# Side-chain substitutions in a minibinder for ribosomal protein uL14

The target was eukaryotic large ribosomal subunit protein uL14.

Target sequence: MSKRGRGGTAGAKFRISLGLPVGAVINCADNTGAKNLYIIAVNGIKGRLNRLPAAGAGDMIVATVKKGKPELRKKVMPAVVIRQRKPYRRKDGMFLYFEDNAGVIVNNKGEMKGSAITGPVAKECADLWPRIASNASSIA

Starting binder sequence: SMRERFERKLSETVYTEGEEFDRNFREFKRMLEKYDDEEAKLIIILLEHWKEADEGAKQLLRPILYRHLEEFLLRNEQ

The two are predicted to dock like this:
């Protein structure tokens, strides 16, 4: 299974299992007032025939807010996945997973709309997105 | 050619705003709905969200839409 480059870096991202298809709803972990994010598109992957787009930790997505402050609902914005429940393997052979699926709202350059993140940020996300890493209280 | 018509209409749609976008999308949707095609359906769904998208989201969506159109054309172009 192949995964290509991200907008934040030219460096290779180790391939991980993708747990979040289009249509998935994830928690919003920032302090913008959004409670959840509905995934409508996944950035950056060349299409394969008969394959649904899916995202994992560190991927940029296009999302809408279904629950939260009225000024955020129905808006469509970029976001980055910071945690995924689906287990995945890291380069050192370790398997891990998070307790939830979560993302944070960003602009298309990866700069957060909020200023704080609740809960850990996956290392795969922090390695690709310095602005998210700088707002993380912990990186797992 | 079909490719030229569809590519032009997508470009007209995603680079216009307001009522001009509405007219372009309405026409493009009619063109796409003639086909029972999953890529065409995804294009329509994404464009239904277009006016609610901020500029950052639009910049991400444009290449995504062209990719779906390419897959659509590969299946349906004569």
């Amino acid at each position: 299974m192949s995964k290509r480059g991200r907008g934040g870096t030219a460096g290779a991202k180790f391939r991980i299992s993708l747990g979040l298809p289009v249509g998935a709803v994830i928690n919003c972990a920032d302090n913008t007032g959004a409670k959840n994010l509905y995934i409508i598109a996944v950035n950056g992957i060349k299409g394969r025939l008969n394959r649904l787009p899916a995202a994992g930790a560190g991927d940029m997505i296009v999302a809408t807010v279904k629950k939260g402050k009225p000024e955020l609902r129905k808006k469509v914005m970029p976001a980055v996945v910071i945690r995924q429940r689906k287990p995945y393997r890291r380069k050192d052979g370790m398997f891990l997973y998070f307790e939830d699926n979560a993302g944070v709202i960003v602009n298309n350059k990866g700069e957060m709309k909020g200023s704080a993140i609740t809960g850990p940020v996956a290392k795969e996300c922090a390695d690709l997105w310095p602005r998210i890493a700088s707002n993380a209280s912990s990186i797992a | 050619s079909m490719r030229e018509r569809f590519e032009r209409k997508l470009s007209e749609t995603v680079y216009t705003e307001g009522e001009e976008f509405d007219r372009n999308f309405r026409e493009f949707k009619r063109m796409l709905e003639k086909y029972d095609d999953e890529e065409a359906k995804l294009i329509i769904i994404l464009l239904e969200h277009w006016k609610e998208a901020d500029e950052g989201a639009k910049q991400l969506l444009r290449p995504i839409l062209y990719r779906h159109l390419e897959e659509f054309l590969l299946r349906n172009e004569q």

Nothing was measured in a lab: every structure and outcome here is a computational prediction.

## The target's strands and neighboring loop

The first candidate changed the binder from H to W at position 49, Q to L at position 59 and R to M at position 67. Predicted binding moved sharply downward from the start, which remained the parent sequence, meaning the best design so far and the basis for the next candidate.

In the parent, H49 on helix 3 lay against target I40 and V76. On helix 4, Q59 hydrogen-bonded to target N108, while R67 bonded to the backbone of target I45 and rested on target K46. The candidate could not be placed reliably on the target. Neither L nor M can make those side-chain hydrogen bonds, and W needs more room than H, but the effects could not be separated.

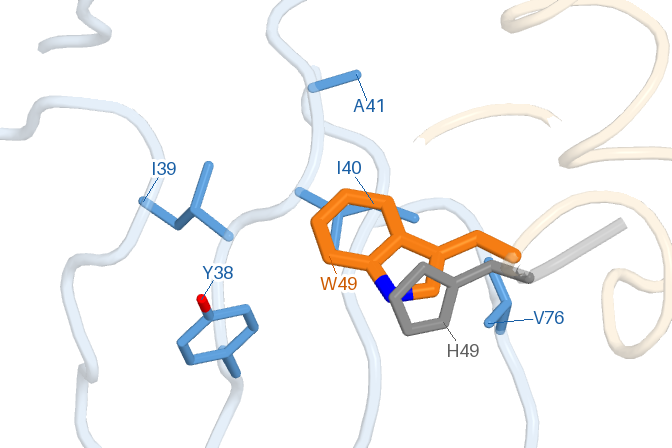
H to W at position 49, overlaid on the parent's pose, with the old side chain gray, the new one orange and target residues including Y38, I40 and V76 blue. These views use one predicted model apiece and draw its polar contacts as dashes; only those that persist from model to model count as bonds in the text.

R to E at position 75 was flagged as a predicted affinity loss and was dropped. R75, on helix 4, had only grazed target L49, and the candidate's binding position was uncertain. That target loop carries K46, R48 and R51, so an acidic side chain might have seemed a good match. The contacts did not explain the loss.

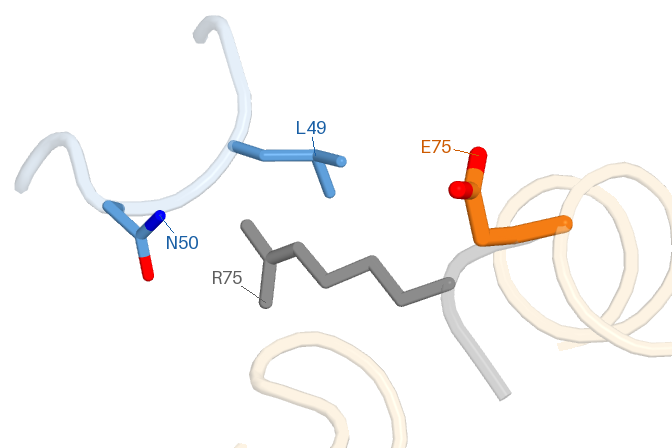
R to E at position 75, with target L49 and N50.

The next candidate combined E to F at position 39, D to N at position 54 and E to R at position 71. It amounted to a predicted upgrade in binding and became the parent sequence.

On helix 3, E39 had lacked a steady partner, whereas F39 lay against target N50, and the binder's adjacent E38 gained contact with target L52. On helix 4, E71 had only brushed target G47 and L49, whereas R71 settled against that leucine. N54, in the loop between the helices, retained the backbone hydrogen bond to target V76 and the contact with target M77. The aromatic ring and the long arginine plausibly helped by covering more of the target's loop, although no substitution was tested alone.

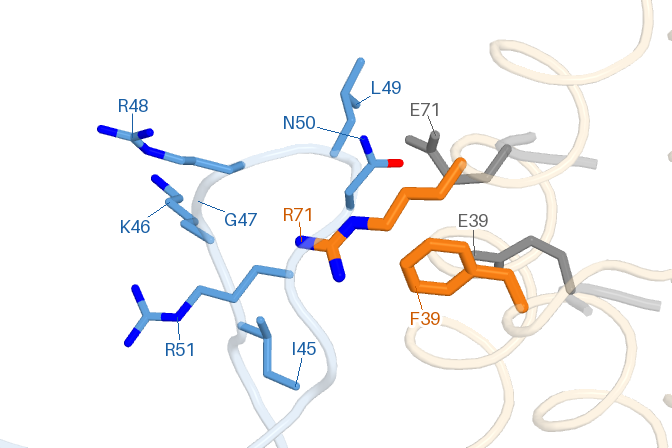
E to R at position 71 and E to F at position 39, with target I45 through R51.

## Along binder helix 4 and the turn before it

G to T at position 56, L to F at position 61 and I to W at position 64 together greatly weakened modelled affinity, and the parent was retained. G56 had sat at the fringe of target P78 and N108, L61 against target V62, and I64 against target A41 and N43. No dependable arrangement emerged for the candidate. Every replacement was larger, so crowding between helix 4 and the target was a reasonable inference.

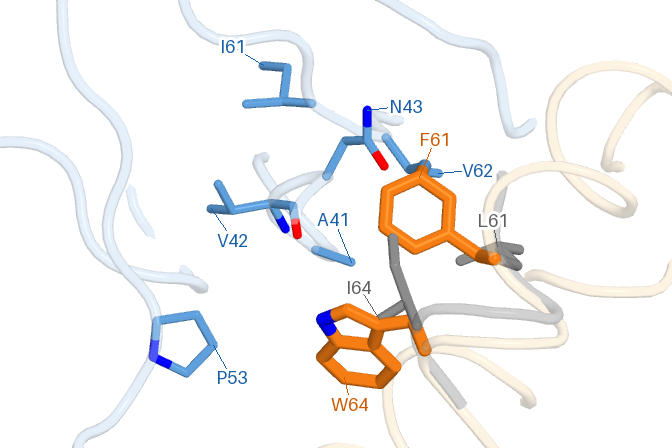
I to W at position 64 and L to F at position 61, with target residues including A41, N43 and V62.

The predicted outcome for Y in place of arginine, R to Y at position 75, was a wash against the parent sequence, so R75 stayed. The tyrosine rested on target N50, which arginine had scarcely reached. Elsewhere, binder E52 gained contact with target K74, and binder E38 lost target L52. These changes may have offset one another, and a positive charge did not appear essential at position 75.

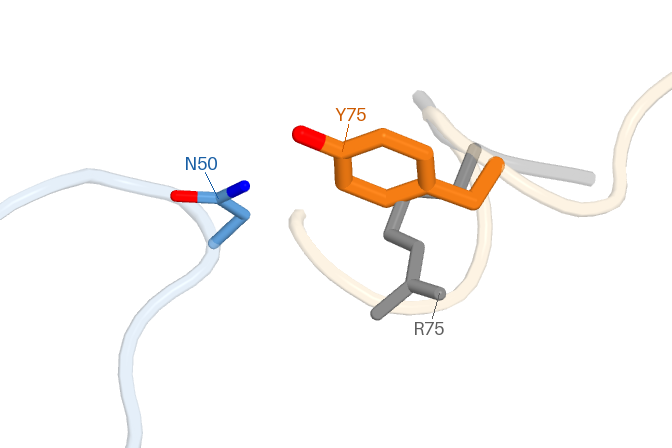
R to Y at position 75, with target N50.

After H to A at position 49, L to Y at position 60 and R to T at position 75, computed binding fell far below that of the parent, which was kept. H49 had covered target I40 and V76, L60 had nestled among target M60, V62, P78 and N108, and R75 had skimmed target N50. The new complex was too uncertain to read. Alanine may have left a gap, or tyrosine may have fitted poorly into leucine's largely nonpolar site.

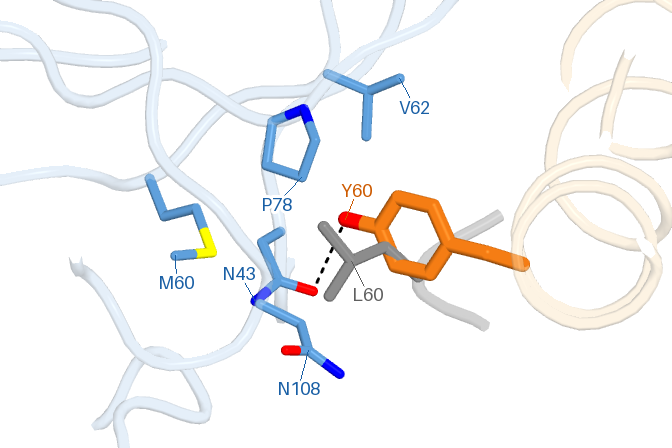
L to Y at position 60, with target N43, M60, V62, P78 and N108.

G to L at position 56 drew a flag for lower predicted affinity and was set aside. Glycine had lightly touched target P78 and N108, and leucine managed only a glancing contact with the latter. Binder N54 lost its backbone bond to target V76, and both N54 and binder A57 lost target M77. New contacts from binder I45 to target V22 and binder E52 to target K74 evidently did not compensate. A bulky residue near the start of helix 4 may have shifted the preceding loop away from the target strand.

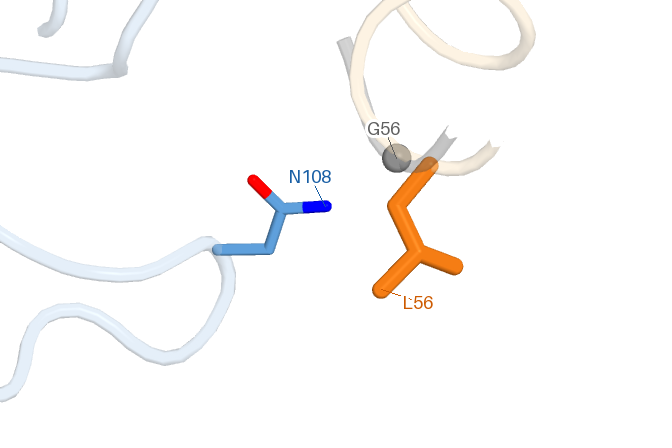
G to L at position 56, with target N108 and the parent binder overlaid on the candidate's pose.

H to Y at position 49, N to W at position 54 and R to H at position 75 added up to a large predicted downgrade, and none was carried forward. Y49 kept histidine's contacts with target I40 and V76 and added target T64. W54 preserved the backbone bond to target V76 and the contact with target M77, while also reaching target K75 and K113. H75 lay against target N50 and hydrogen-bonded to it, where arginine had hardly touched. The contacts did not account for the loss, a reminder that a fuller-looking interface can still rank lower.

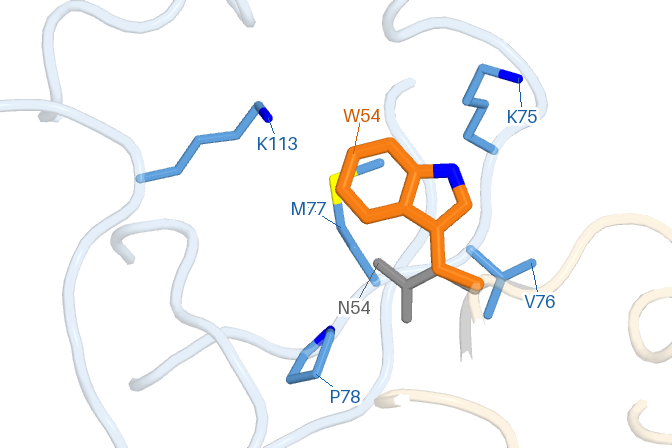
N to W at position 54, with target K75, V76, M77, P78 and K113.

## Binder helix 3 across the target's strands

I to L at position 45 greatly improved predicted affinity, and this candidate became the parent sequence. I45 had made no consistent target contact, while L45 lightly touched target V22, Y38 and I40, a hydrophobic group suited to leucine. Such faint contacts hardly explained the size of the gain. Leucine branches farther from the backbone and generally suits helices better than isoleucine, so it may also have steadied helix 3.

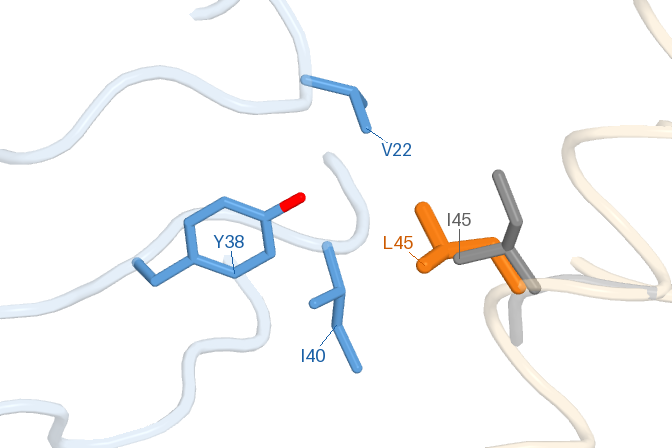
I to L at position 45, with target V22, Y38 and I40.

For L to I at position 46, the computed outcome against the new parent was a gain, and the substitution was carried forward. L46 had contacted target I40 and A41, whereas I46 contacted only A41. The reduced contact did not itself explain the gain, though isoleucine's shape may have let the helix sit more comfortably. Adjacent positions thus preferred opposite isomers, which helix preference alone could not account for.

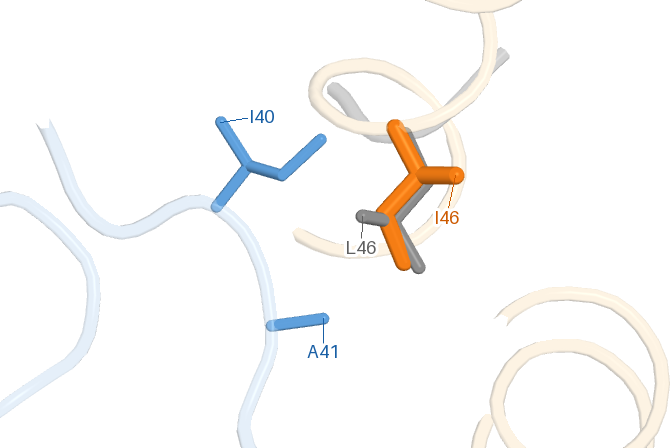
L to I at position 46, with target I40 and A41.

With H to F at position 49, N to Y at position 54 and R to L at position 71, modelled binding moved steeply downward, and the parent stood. F49 added target Y38 to histidine's partners, target I40, T64 and V76. Y54 kept asparagine's contacts and added target K75. L71 lay against target G47 and R48, giving up arginine's contact with target L49 and its hydrogen bond to that residue's backbone.

Binder R75 took over both interactions with target L49, and binder I64 reached target N43. However, binder F39 lost target N50 and binder L45 lost target I40. This rearrangement may have been costly, but no single substitution could be blamed.

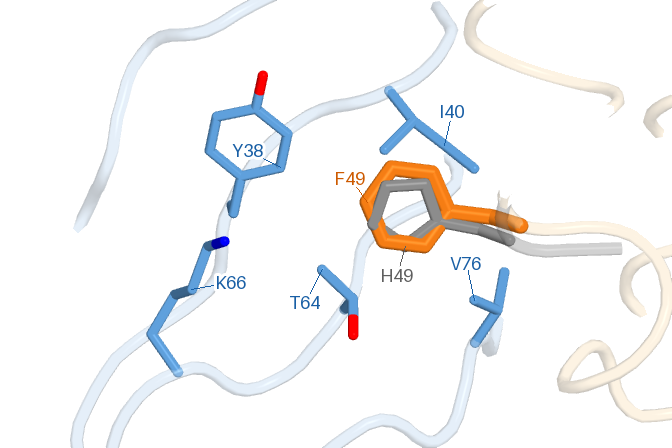
H to F at position 49, with target Y38, I40, T64, K66 and V76.

E to D at position 52 registered as making little difference to predicted affinity, so E52 was retained. The shorter side chain lost contact with target K74, but the backbone hydrogen bond to target V76 survived. This suggested that reaching the lysine mattered little while the two backbones stayed paired.

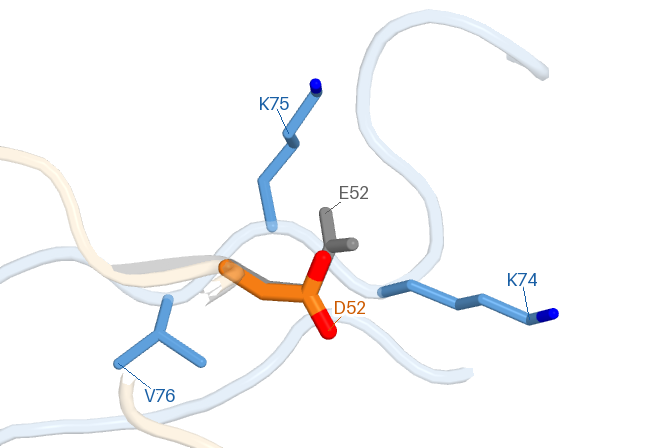
E to D at position 52, with target K74, K75 and V76.

## The patch around target V62 and P78

A to K at position 57 was a severe downgrade in predicted binding and was not kept. The small alanine on helix 4 had fitted against target V76, M77 and P78. With lysine, the binder had no trustworthy placement. A long, charged side chain probably found neither enough room nor a polar partner on this nonpolar surface.

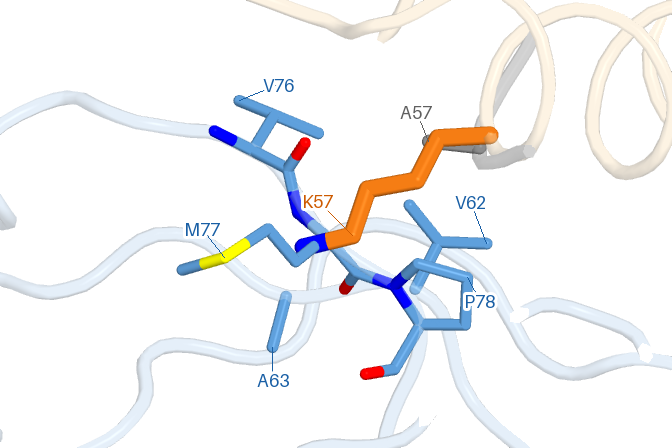
A to K at position 57, overlaid on the parent's pose, with target residues including V62, V76, M77 and P78.

L to K at position 61 weakened expected affinity greatly, leaving the parent unchanged. L61 had rested on target V62, and the candidate's contacts could not be assigned with confidence. Burying lysine against valine would strip water from its charge without supplying a partner, a likely reason for the loss.

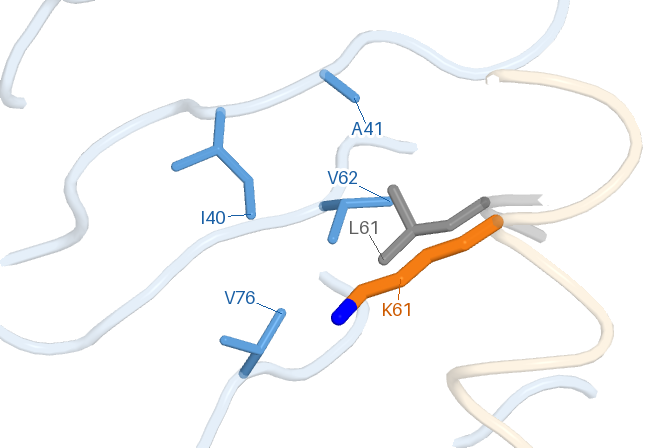
L to K at position 61, with target I40, A41, V62 and V76.

For A to M at position 57, Q to H at position 59 and L to S at position 60, the predicted result against the parent was a loss, and the set was discarded. M57 kept alanine's partners and added target V62. H59 lost glutamine's hydrogen bond to target N108, while S60 only brushed that residue and gave up leucine's contacts with target M60, V62 and P78. The backbone bond between binder N54 and target V76 also disappeared. Lost hydrogen bonds and reduced hydrophobic cover could both have contributed.

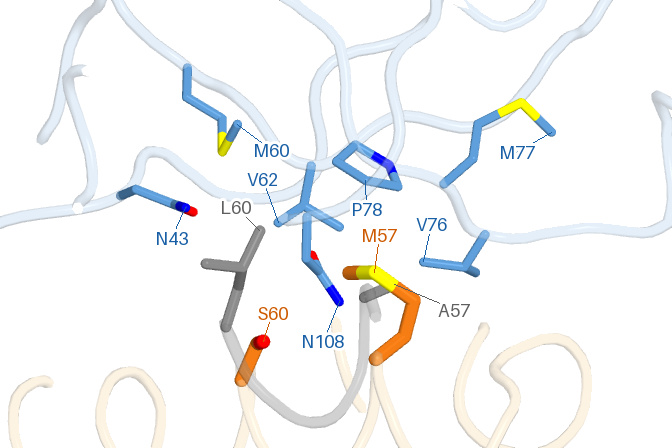
A to M at position 57 and L to S at position 60, with target residues including M60, V62, V76, P78 and N108.

A to I at position 57 moved computed binding downward, so alanine stayed. Of target V76, M77 and P78, isoleucine retained only P78. The hydrogen bonds from binder N54 to target V76 and binder Q59 to target N108 were lost, as was the contact between binder L60 and target M60. In exchange, binder E52 reached target K75, and the backbone of binder G56 bonded to target N108. Since even a nonpolar replacement fared worse, small size appeared to matter at position 57.

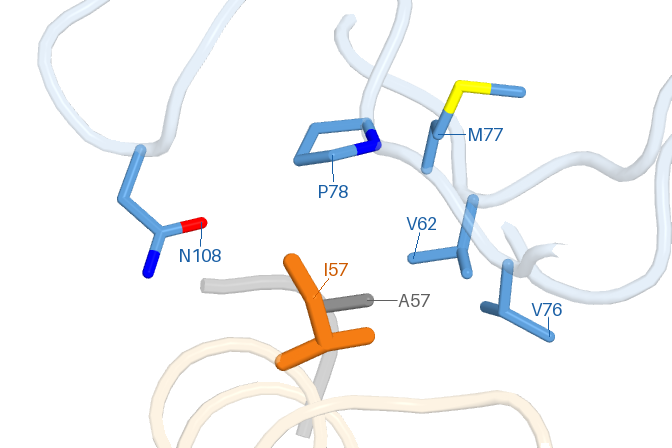
A to I at position 57, with target V62, V76, M77, P78 and N108.

## The loop around target L49

R to K at position 71 was flagged as roughly neutral for predicted affinity, and R71 remained. Lysine still lay against target L49 but lacked arginine's hydrogen bond to its backbone. That bond therefore seemed dispensable when a long, positively charged side chain maintained the contact.

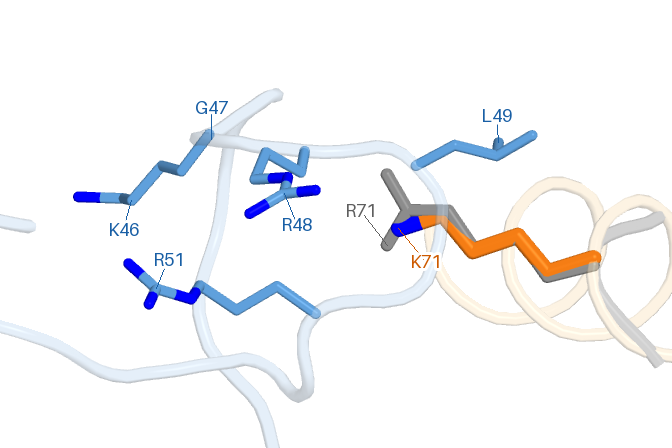
R to K at position 71, with target K46, G47, R48, L49 and R51.

## The whole interface

The best design was the parent sequence established by L to I at position 46. It also carried E to F at position 39, I to L at position 45, D to N at position 54 and E to R at position 71. Its interface was modelled with confidence, and its predicted binding was far better than that of the start.

Final binder sequence: SMRERFERKLSETVYTEGEEFDRNFREFKRMLEKYDDEFAKLIILILEHWKEANEGAKQLLRPILYRHLERFLLRNEQ

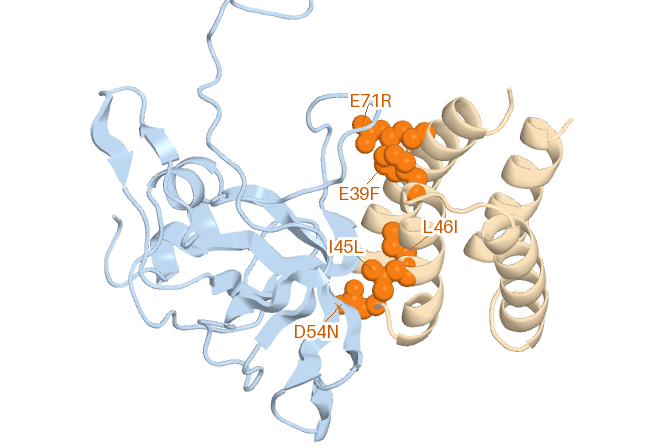
The final complex, with the target pale blue, the binder pale orange and the side chains that differ from the start as orange spheres.

The predictions favored closely fitted aliphatic side chains over the target's strands. Single substitutions supported binder L45 near target I40, binder I46 on target A41, a small A57 against target V76 through P78, and a nonpolar L61 on target V62. Binder H49, L60 and I64 extended this surface, and binder Q59 offered a polar partner to target N108, though these were changed only in combinations.

Around that core, the favored designs kept binder positions 52 and 54 paired with the backbone of target V76, with either E or D serving at 52 and glycine preferred to leucine at 56. They covered the target loop around L49 and N50 with an aromatic F39 and a long, basic residue at 71, features that arrived together with binder N54.

The predictions disfavored added bulk at binder positions 56 and 57, lysine in the hydrophobic patch and glutamate at 75. Every combination that put a larger aromatic residue at 49, 54, 60, 61 or 64 also ranked far lower, even when it added contacts.